# Designing a minibinder for a Microvirus nonstructural protein

How does a small helical protein hold on to a surface that is oily at one end and acidic at the other? That is the problem posed by this site on a nonstructural protein from Microvirus sp., where aromatic and aliphatic side chains lie beside a stretch rich in threonines and carboxylates. Every structure and every effect on binding we discuss is a computer prediction, not a measurement.

The target sequence, possibly one domain of the protein: MKTNVYSIYDIIMKTYSLPFYAIHDAHAKRICADLVQRGEGTTVYDHPEDHDLYFLGVYDDHTGLISPEHHPEFVQHLSDYIIPREVKDNE

The starting binder: MTEEQMEAANKRAFDLMAAMDMEGIIRRARAAPPGERTRRAGRELERYARAAQRILESDPPPDPGIRRRMLRIKREFEELAAEWLS

A model of the two together, with the target as the first chain:
Amino acid sequence: MKTNVYSIYDIIMKTYSLPFYAIHDAHAKRICADLVQRGEGTTVYDHPEDHDLYFLGVYDDHTGLISPEHHPEFVQHLSDYIIPREVKDNE
Amino acid sequence: MTEEQMEAANKRAFDLMAAMDMEGIIRRARAAPPGERTRRAGRELERYARAAQRILESDPPPDPGIRRRMLRIKREFEELAAEWLS
Repeated sequence: MKTNVYSIYDIIMKTYSLPFYAIHDAHAKRICADLVQRGEGTTVYDHPEDHDLYFLGVYDDHTGLISPEHHPEFVQHLSDYIIPREVKDNE
Repeated sequence: MTEEQMEAANKRAFDLMAAMDMEGIIRRARAAPPGERTRRAGRELERYARAAQRILESDPPPDPGIRRRMLRIKREFEELAAEWLS
């Protein structure tokens, strides 16, 4: 079975995250939306505007090979998943 | 790769991402000059301690190594928050 491999690029730190897997772009986008909206503790949650989703290649579990012959391909700005959060006014 | 294997690998990757990010925040907090040690910033440190606790309580839980790392992270945030909010 072949599985797509993705990473989140931090524009400020100029680094790619540990890779993660998804069935296709839509699945990867859903995962990223979840991180932006519910991923407390990560820089993705704190600063989604600084992060982009990239497709890295395909992992084939029959061969153990990753096909990295392409440059990372831009998929989505994570700022697109921002939902306004209610501001707590507790002084 | 099965869906279960994919979810487990992704969980591990995201738990590590959070741990690394939180450790960076702790390093910045420990280096912060007194003028940056505001009560507002102290409340943010408390939020990070709660975020660490939510990861510790997640289902499935983090791997044992990540769990130990996250427990240390939570304690450090709690200590810093107590200091800045005192």

The binder's first helix runs across the target's Leu18, Phe20, Tyr21 and Ala22, meets Ile31 and Leu35 on a target helix, and continues to Gly41, Thr42 and Thr43. Its second helix faces the target's Glu40 and Asp46. We compare each variant with the current lead, which to begin with is the starting binder.

## Ala13Val and Asp21Asn

We begin in the first helix. The binder's Ala13 only grazes the target's Leu18 and Pro19, while its Asp21 lies against the target's Thr42 and Thr43, hydrogen bonding to the latter.

Together, the mutations are predicted to strengthen binding, and both are carried into the current lead. Val13 rests on the target's Leu18. Asn21 stays beside Thr43 but now hydrogen bonds to the target's Gly41 backbone and Asp46. Elsewhere, the binder's Ala18 gains the target's Gly41, and its Met17 loses Thr42. Valine may fill a gap, and an amide should suit an acidic neighbor better than a carboxylate does, but we cannot divide the credit.

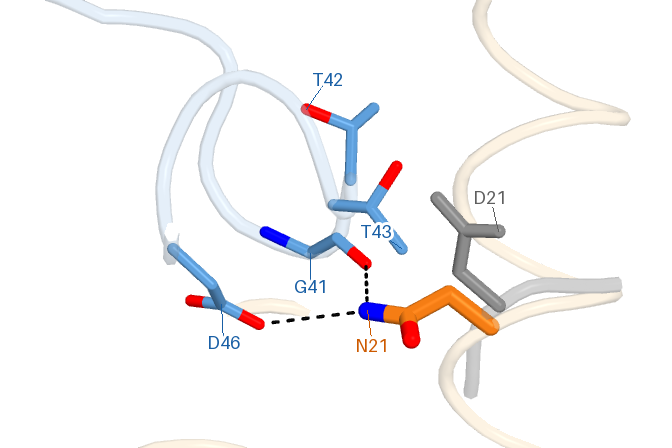
Asp21Asn, with the old side chain in gray, the new one in orange, and the target's Gly41, Thr42, Thr43 and Asp46 in blue. The close-ups each come from a single predicted structure, whose polar contacts are dashed; the discussion ignores those that don't recur across predictions.

## Phe14Arg

The binder's Phe14 sits among the target's Phe20, Ile31 and Leu35. What happens if it becomes arginine?

The variant ranks far worse, and we keep the current lead. The binder adopts a different pose, in which Arg14 has no lasting contact with the target. Most likely the hydrophobic cluster cannot compensate a charged group for the water it would have to shed.

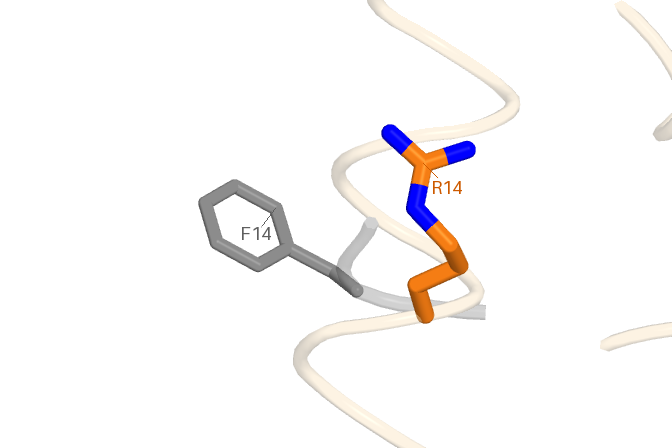
Phe14Arg, with the old binder laid onto the new pose and no target residue near enough to draw.

## Met6Ile and Ala51Glu

Here the binder's Met6, which covers the target's Tyr21 and Ala22, changes along with Ala51, which touches the target's Glu40.

The prediction is essentially unchanged, so neither is adopted. Ile6 keeps Tyr21 and trades Ala22 for the target's Thr3. Glu51 hydrogen bonds to the target's Gly41 backbone, but brings negative charge close to Glu40 and Asp46. The binder's Met1 also bonds to the target's Thr3, and its Met17 and Ala18 meet Thr42. Gains and repulsion may cancel, or both mutations may matter little.

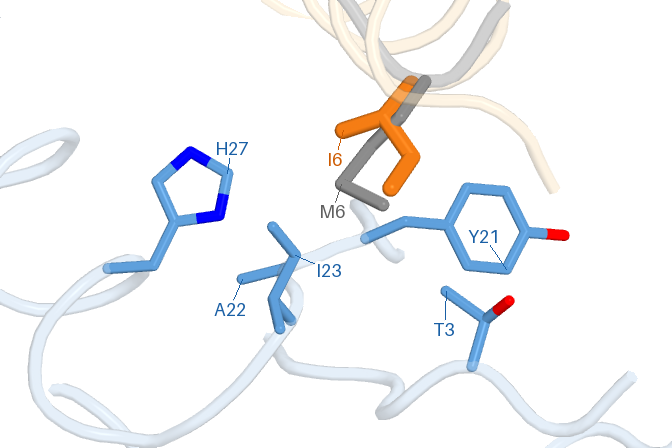
Met6Ile, shown with the target's Thr3, Tyr21, Ala22, Ile23 and His27.

## Met6Glu

Now the binder's Met6, over the target's Tyr21 and Ala22, becomes glutamate on its own.

This variant underperforms badly in silico and is set aside. The prediction cannot place the binder reliably, so we have no new contacts to read. A plausible reason is that a carboxylate is costly to bury against a largely nonpolar patch.

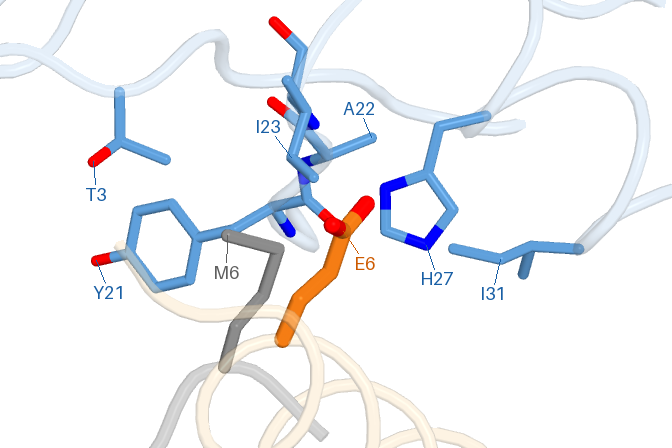
Met6Glu laid onto the earlier design's pose, with the target's Thr3, Tyr21, Ala22, Ile23, His27 and Ile31.

## Arg47Phe

We move to the second helix, where the binder's Arg47 makes no persistent contact with the target.

Phenylalanine comes out ahead in the prediction and joins Val13 and Asn21 in the current lead. Its ring lies against the target's Glu40 and Tyr45, and the binder's Met17 and Ala18 both pick up the target's Thr42. We might have expected arginine to suit an acidic region, but a ring that covers a tyrosine and the carbon chain of a glutamate appears to offer more.

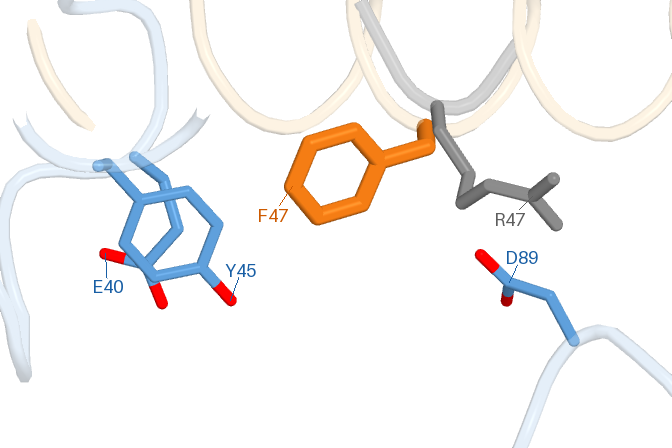
Arg47Phe, shown with the target's Glu40, Tyr45 and Asp89.

## Met6Arg and Arg43Lys

This variant puts arginine at the binder's Met6, next to the target's Tyr21 and Ala22, and lysine at Arg43, which just brushes the target's Asn90.

The pair is computed to be strongly unfavorable and is dropped. No dependable binding arrangement emerges. Given the glutamate result, we suspect that position 6 dislikes charge of either sign, although the lysine is not tested separately.

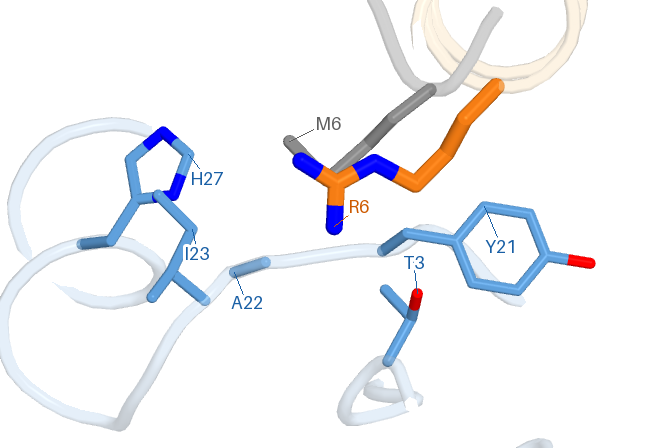
Met6Arg laid onto the earlier design's pose, with the target's Thr3, Tyr21, Ala22, Ile23 and His27.

## Asn10Glu and Arg43Asn

The binder's Asn10 touches the target's Phe20 and Tyr21 and hydrogen bonds to the Tyr21 backbone. It changes together with Arg43, on the fringe near the target's Asn90.

The variant falls far behind in the prediction, leaving the current lead in place. The binder's position becomes uncertain. Asparagine can both donate and accept hydrogen bonds along a strand, whereas glutamate is longer, charged and normally only accepts. That could explain the result, but both variants that alter Arg43 fare very poorly, so we cannot rule out a role for it.

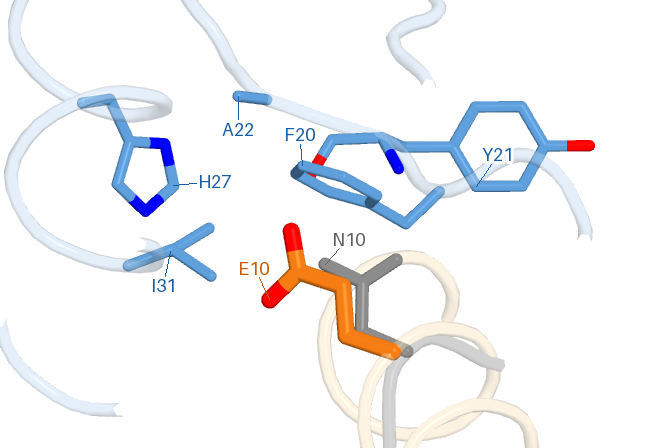
Asn10Glu laid onto the earlier design's pose, with the target's Phe20, Tyr21, Ala22, His27 and Ile31.

## Met6Ile and Tyr48Gln

Isoleucine again replaces the binder's Met6 at the target's Tyr21 and Ala22. This time it is paired with a change at Tyr48, which leans on the target's Asp46 and hydrogen bonds to it.

This combination is predicted to weaken binding and is not kept. Ile6 holds both of the methionine's partners and adds the target's Thr3, as does the binder's Met1 backbone. Gln48 only skims the target's Gly41 and Asp46. Since isoleucine appeared earlier without a net cost, the lost tyrosine interactions are the likelier cause.

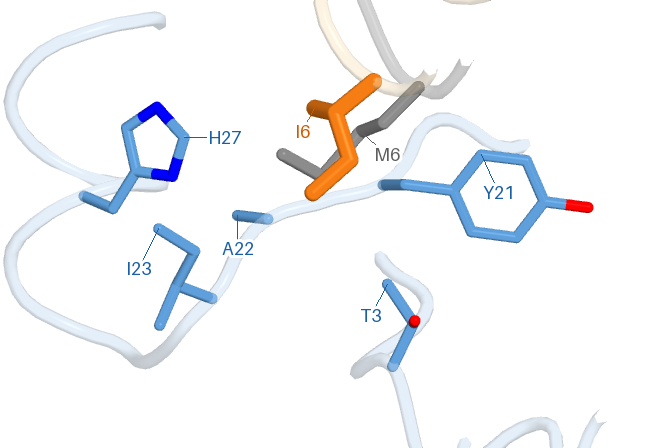
Met6Ile, shown with the target's Thr3, Tyr21, Ala22, Ile23 and His27.

## Phe14Met and Tyr48Lys

Next we exchange two binder rings for flexible chains: Phe14, set against the target's Phe20, Ile31 and Leu35, and Tyr48, bonded to the target's Asp46.

The variant ranks worse, so both rings stay. Met14 retains Phe20 and Leu35 but misses Ile31, and Lys48 forms a salt bridge with Asp46. The binder's Leu16 gains the target's Leu18, while its Asn10 loses Phe20 and its Met17 loses Thr42. Whatever the salt bridge contributes, it apparently does not make up for the looser packing.

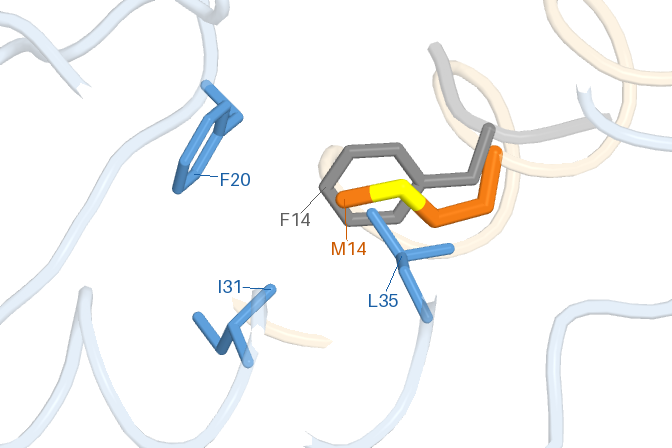
Phe14Met, shown with the target's Phe20, Ile31 and Leu35.

## Phe14Met and Leu16Met

The binder's Phe14, in that same target cluster, again becomes methionine. So does Leu16, which by now has only a glancing contact with the target's Leu18.

The result is computed to be unfavorable, and we discard it. Met16 settles against Leu18, but Met14 again misses the target's Ile31. The binder's Asn10 loses the target's Phe20, and its Phe47 loses Tyr45. The losses shared by both Met14 variants suggest that this cluster prefers a broad ring, though neither isolates the mutation.

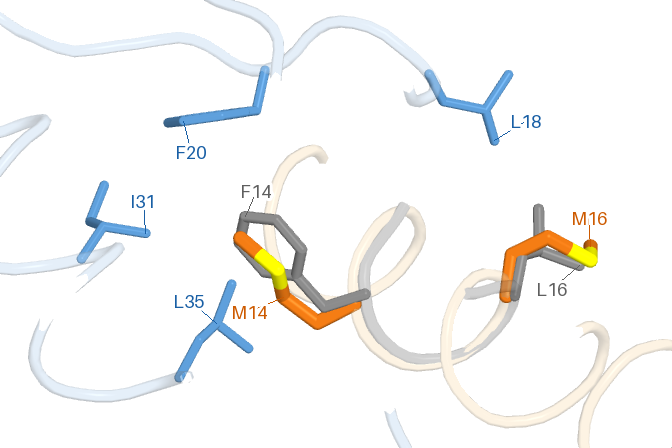
Phe14Met and Leu16Met, shown with the target's Leu18, Phe20, Ile31 and Leu35.

## Val13Phe

The binder's Val13 rests on the target's Leu18. Here it grows into a phenylalanine.

Binding is predicted to weaken sharply, and valine stays. Yet Phe13 touches more of the target, reaching Ser17, Leu18 and Phe20. The contacts alone do not explain this. Perhaps the ring is too bulky to let the helix sit comfortably.

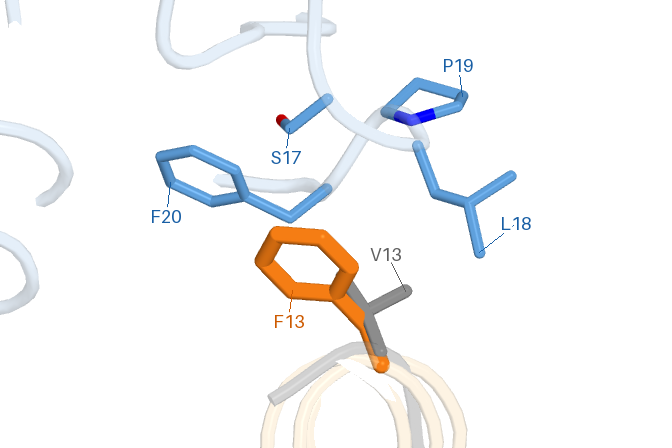
Val13Phe, shown with the target's Ser17, Leu18, Pro19 and Phe20.

## Met1Gln and Arg54Tyr

The binder's Met1 lies on the target's Tyr21, and its backbone hydrogen bonds to the target's Asp61. The binder's Arg54, salt-bridged to the target's Glu40 at the start, now only grazes it.

Changing both underperforms in silico, so the current lead stands. Neither Gln1 nor Tyr54 keeps hold of the target, although the binder's Thr2 finds the target's own Met1. The released binder terminus seems the larger loss, since Arg54 had little contact to give up.

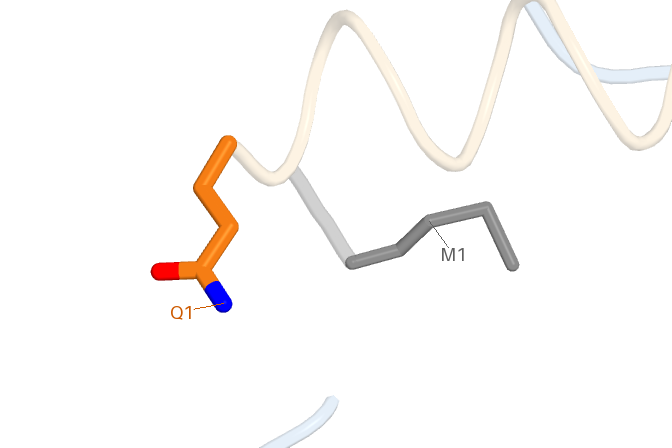
Met1Gln, with the old binder laid onto the new pose and no target residue near enough to draw.

## Met20Arg

The binder's Met20 belongs to the first helix but has no regular partner on the target.

With arginine there, the variant ranks about level and is not adopted. Arg20 finds no partner either, though the binder's Met17 gains the target's Thr43. Charge seems tolerable where it need not be buried.

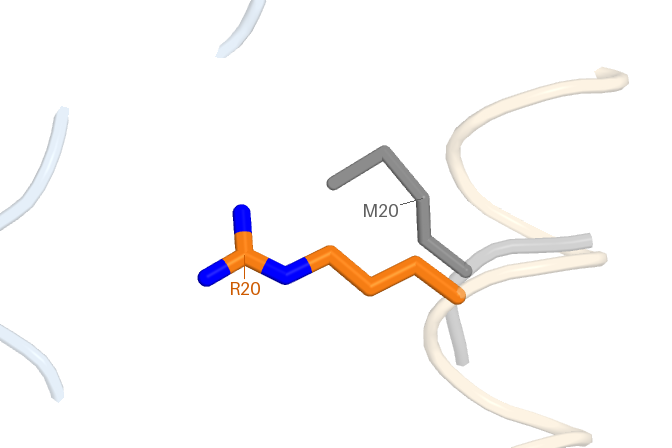
Met20Arg, with no target residue near enough to draw.

## Gly24Ala

A turn farther along, the binder's Gly24 also stands clear of the target.

Alanine is computed to be neutral, and we keep glycine. The added methyl group does not engage the target. Alanine generally favors helices, but any such benefit does not show in this comparison.

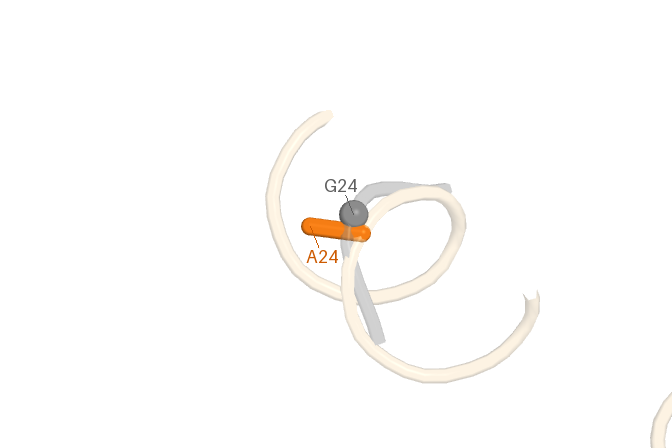
Gly24Ala, with no target residue near enough to draw.

## Arg12Leu

The binder's Arg12 is next in sequence to Val13, but has no sustained target contact itself.

Leucine leaves predicted binding about where it was and is not carried forward. It too stays out of the interface, so presumably the added hydrophobic surface has nothing to cover.

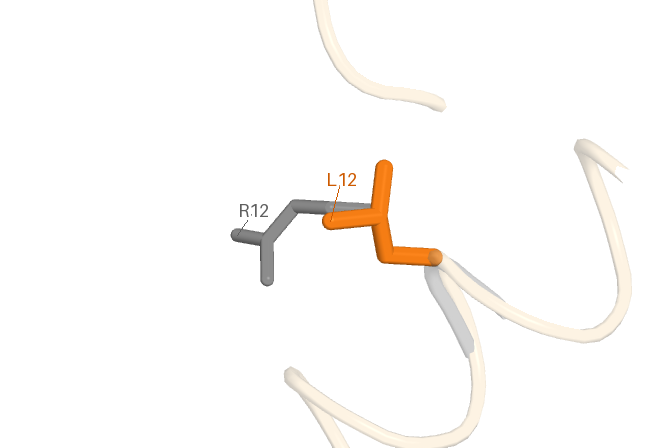
Arg12Leu, with no target residue near enough to draw.

## Met1Gly and Leu16Tyr

We return to the binder's Met1, which engages the target's Tyr21 and Asp61, and to Leu16, at the edge of the target's Leu18.

This variant comes out behind in the prediction and is left aside. Gly1 lets go of the target, while Tyr16 lies against Leu18. The binder's Thr2 meets the target's Met1, and its Met17 reaches Thr43. Both variants lacking the terminal methionine suffer, which suggests that it helps pin down this end, though each carries a second mutation.

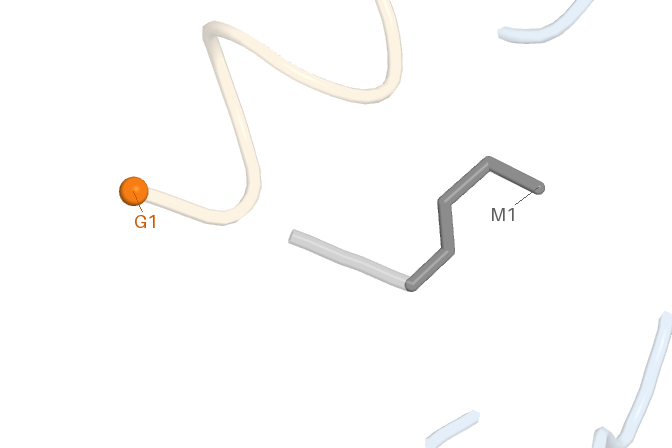
Met1Gly, with the old binder laid onto the new pose and no target residue near enough to draw.

## Asn21Leu and Phe47Arg

The binder's Asn21 hydrogen bonds to the target's Gly41 backbone and Asp46, and touches Thr42 and Thr43. Its Phe47, covering the target's Glu40 and Tyr45, reverts to arginine.

The variant ranks much worse and is not retained. The prediction no longer settles on a trustworthy complex. Leucine cannot make the amide's hydrogen bonds, and the reversion undoes a known predicted gain. Because earlier designs docked with Arg47, the leucine probably adds a cost of its own.

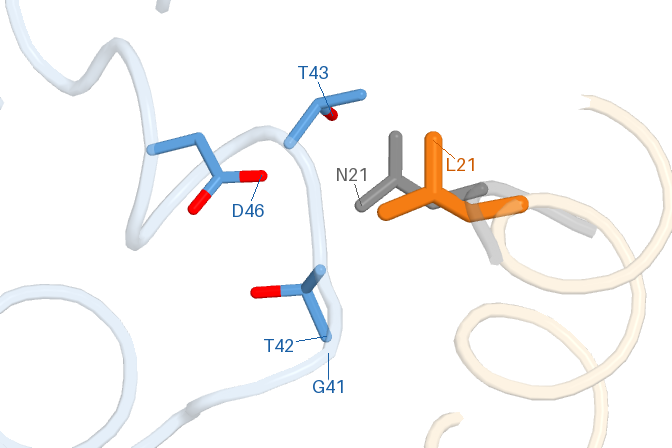
Asn21Leu, shown with the target's Gly41, Thr42, Thr43 and Asp46.

## Arg40Met

The binder's Arg40, in the second helix, has no stable contact with the target.

Methionine makes no appreciable difference in silico, and arginine stays. Met40 does not engage the target either, which probably explains the indifference.

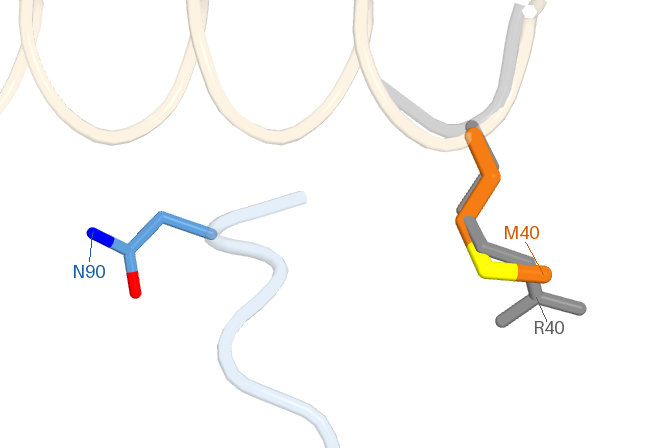
Arg40Met, shown with the target's Asn90.

## The resulting binder

The best design overall carries Ala13Val, Asp21Asn and Arg47Phe. It ranks far better than the starting binder, and its interface is predicted with confidence.

Its sequence: MTEEQMEAANKRVFDLMAAMNMEGIIRRARAAPPGERTRRAGRELEFYARAAQRILESDPPPDPGIRRRMLRIKREFEELAAEWLS

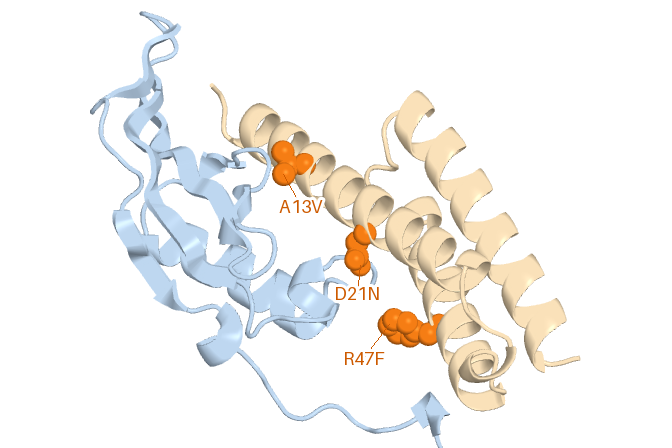
The whole final complex, with the target in pale blue, the binder in pale orange, and the side chains that differ from the start as orange spheres.

## What this target wants from a binder

At the hydrophobic end, the predictions favor phenylalanine at binder position 14, against the target's Phe20, Ile31 and Leu35. They favor a nonpolar chain at position 6, over the target's Tyr21 and Ala22, and a small one such as valine at 13, on Leu18. The binder's Met1 and Asn10, both beside the target's Tyr21, also look worth keeping, though that evidence comes from paired mutations.

At the acidic end, they favor a neutral amide at binder position 21, bonding to the target's Gly41 and Asp46. Aromatic rings suit the second helix, with Phe47 over the target's Glu40 and Tyr45, and Tyr48 hydrogen bonded to Asp46. Binder positions 12, 20, 24 and 40 tolerate the changes tried but gain nothing.

The predictions argue against charge at binder positions 6 and 14, a large ring at 13, and probably glutamate at 10 or leucine at 21. Nor do they reward positive charge simply because the target has carboxylates. What they favor is side chains that fit the local shape, with neutral hydrogen bond donors facing the acid.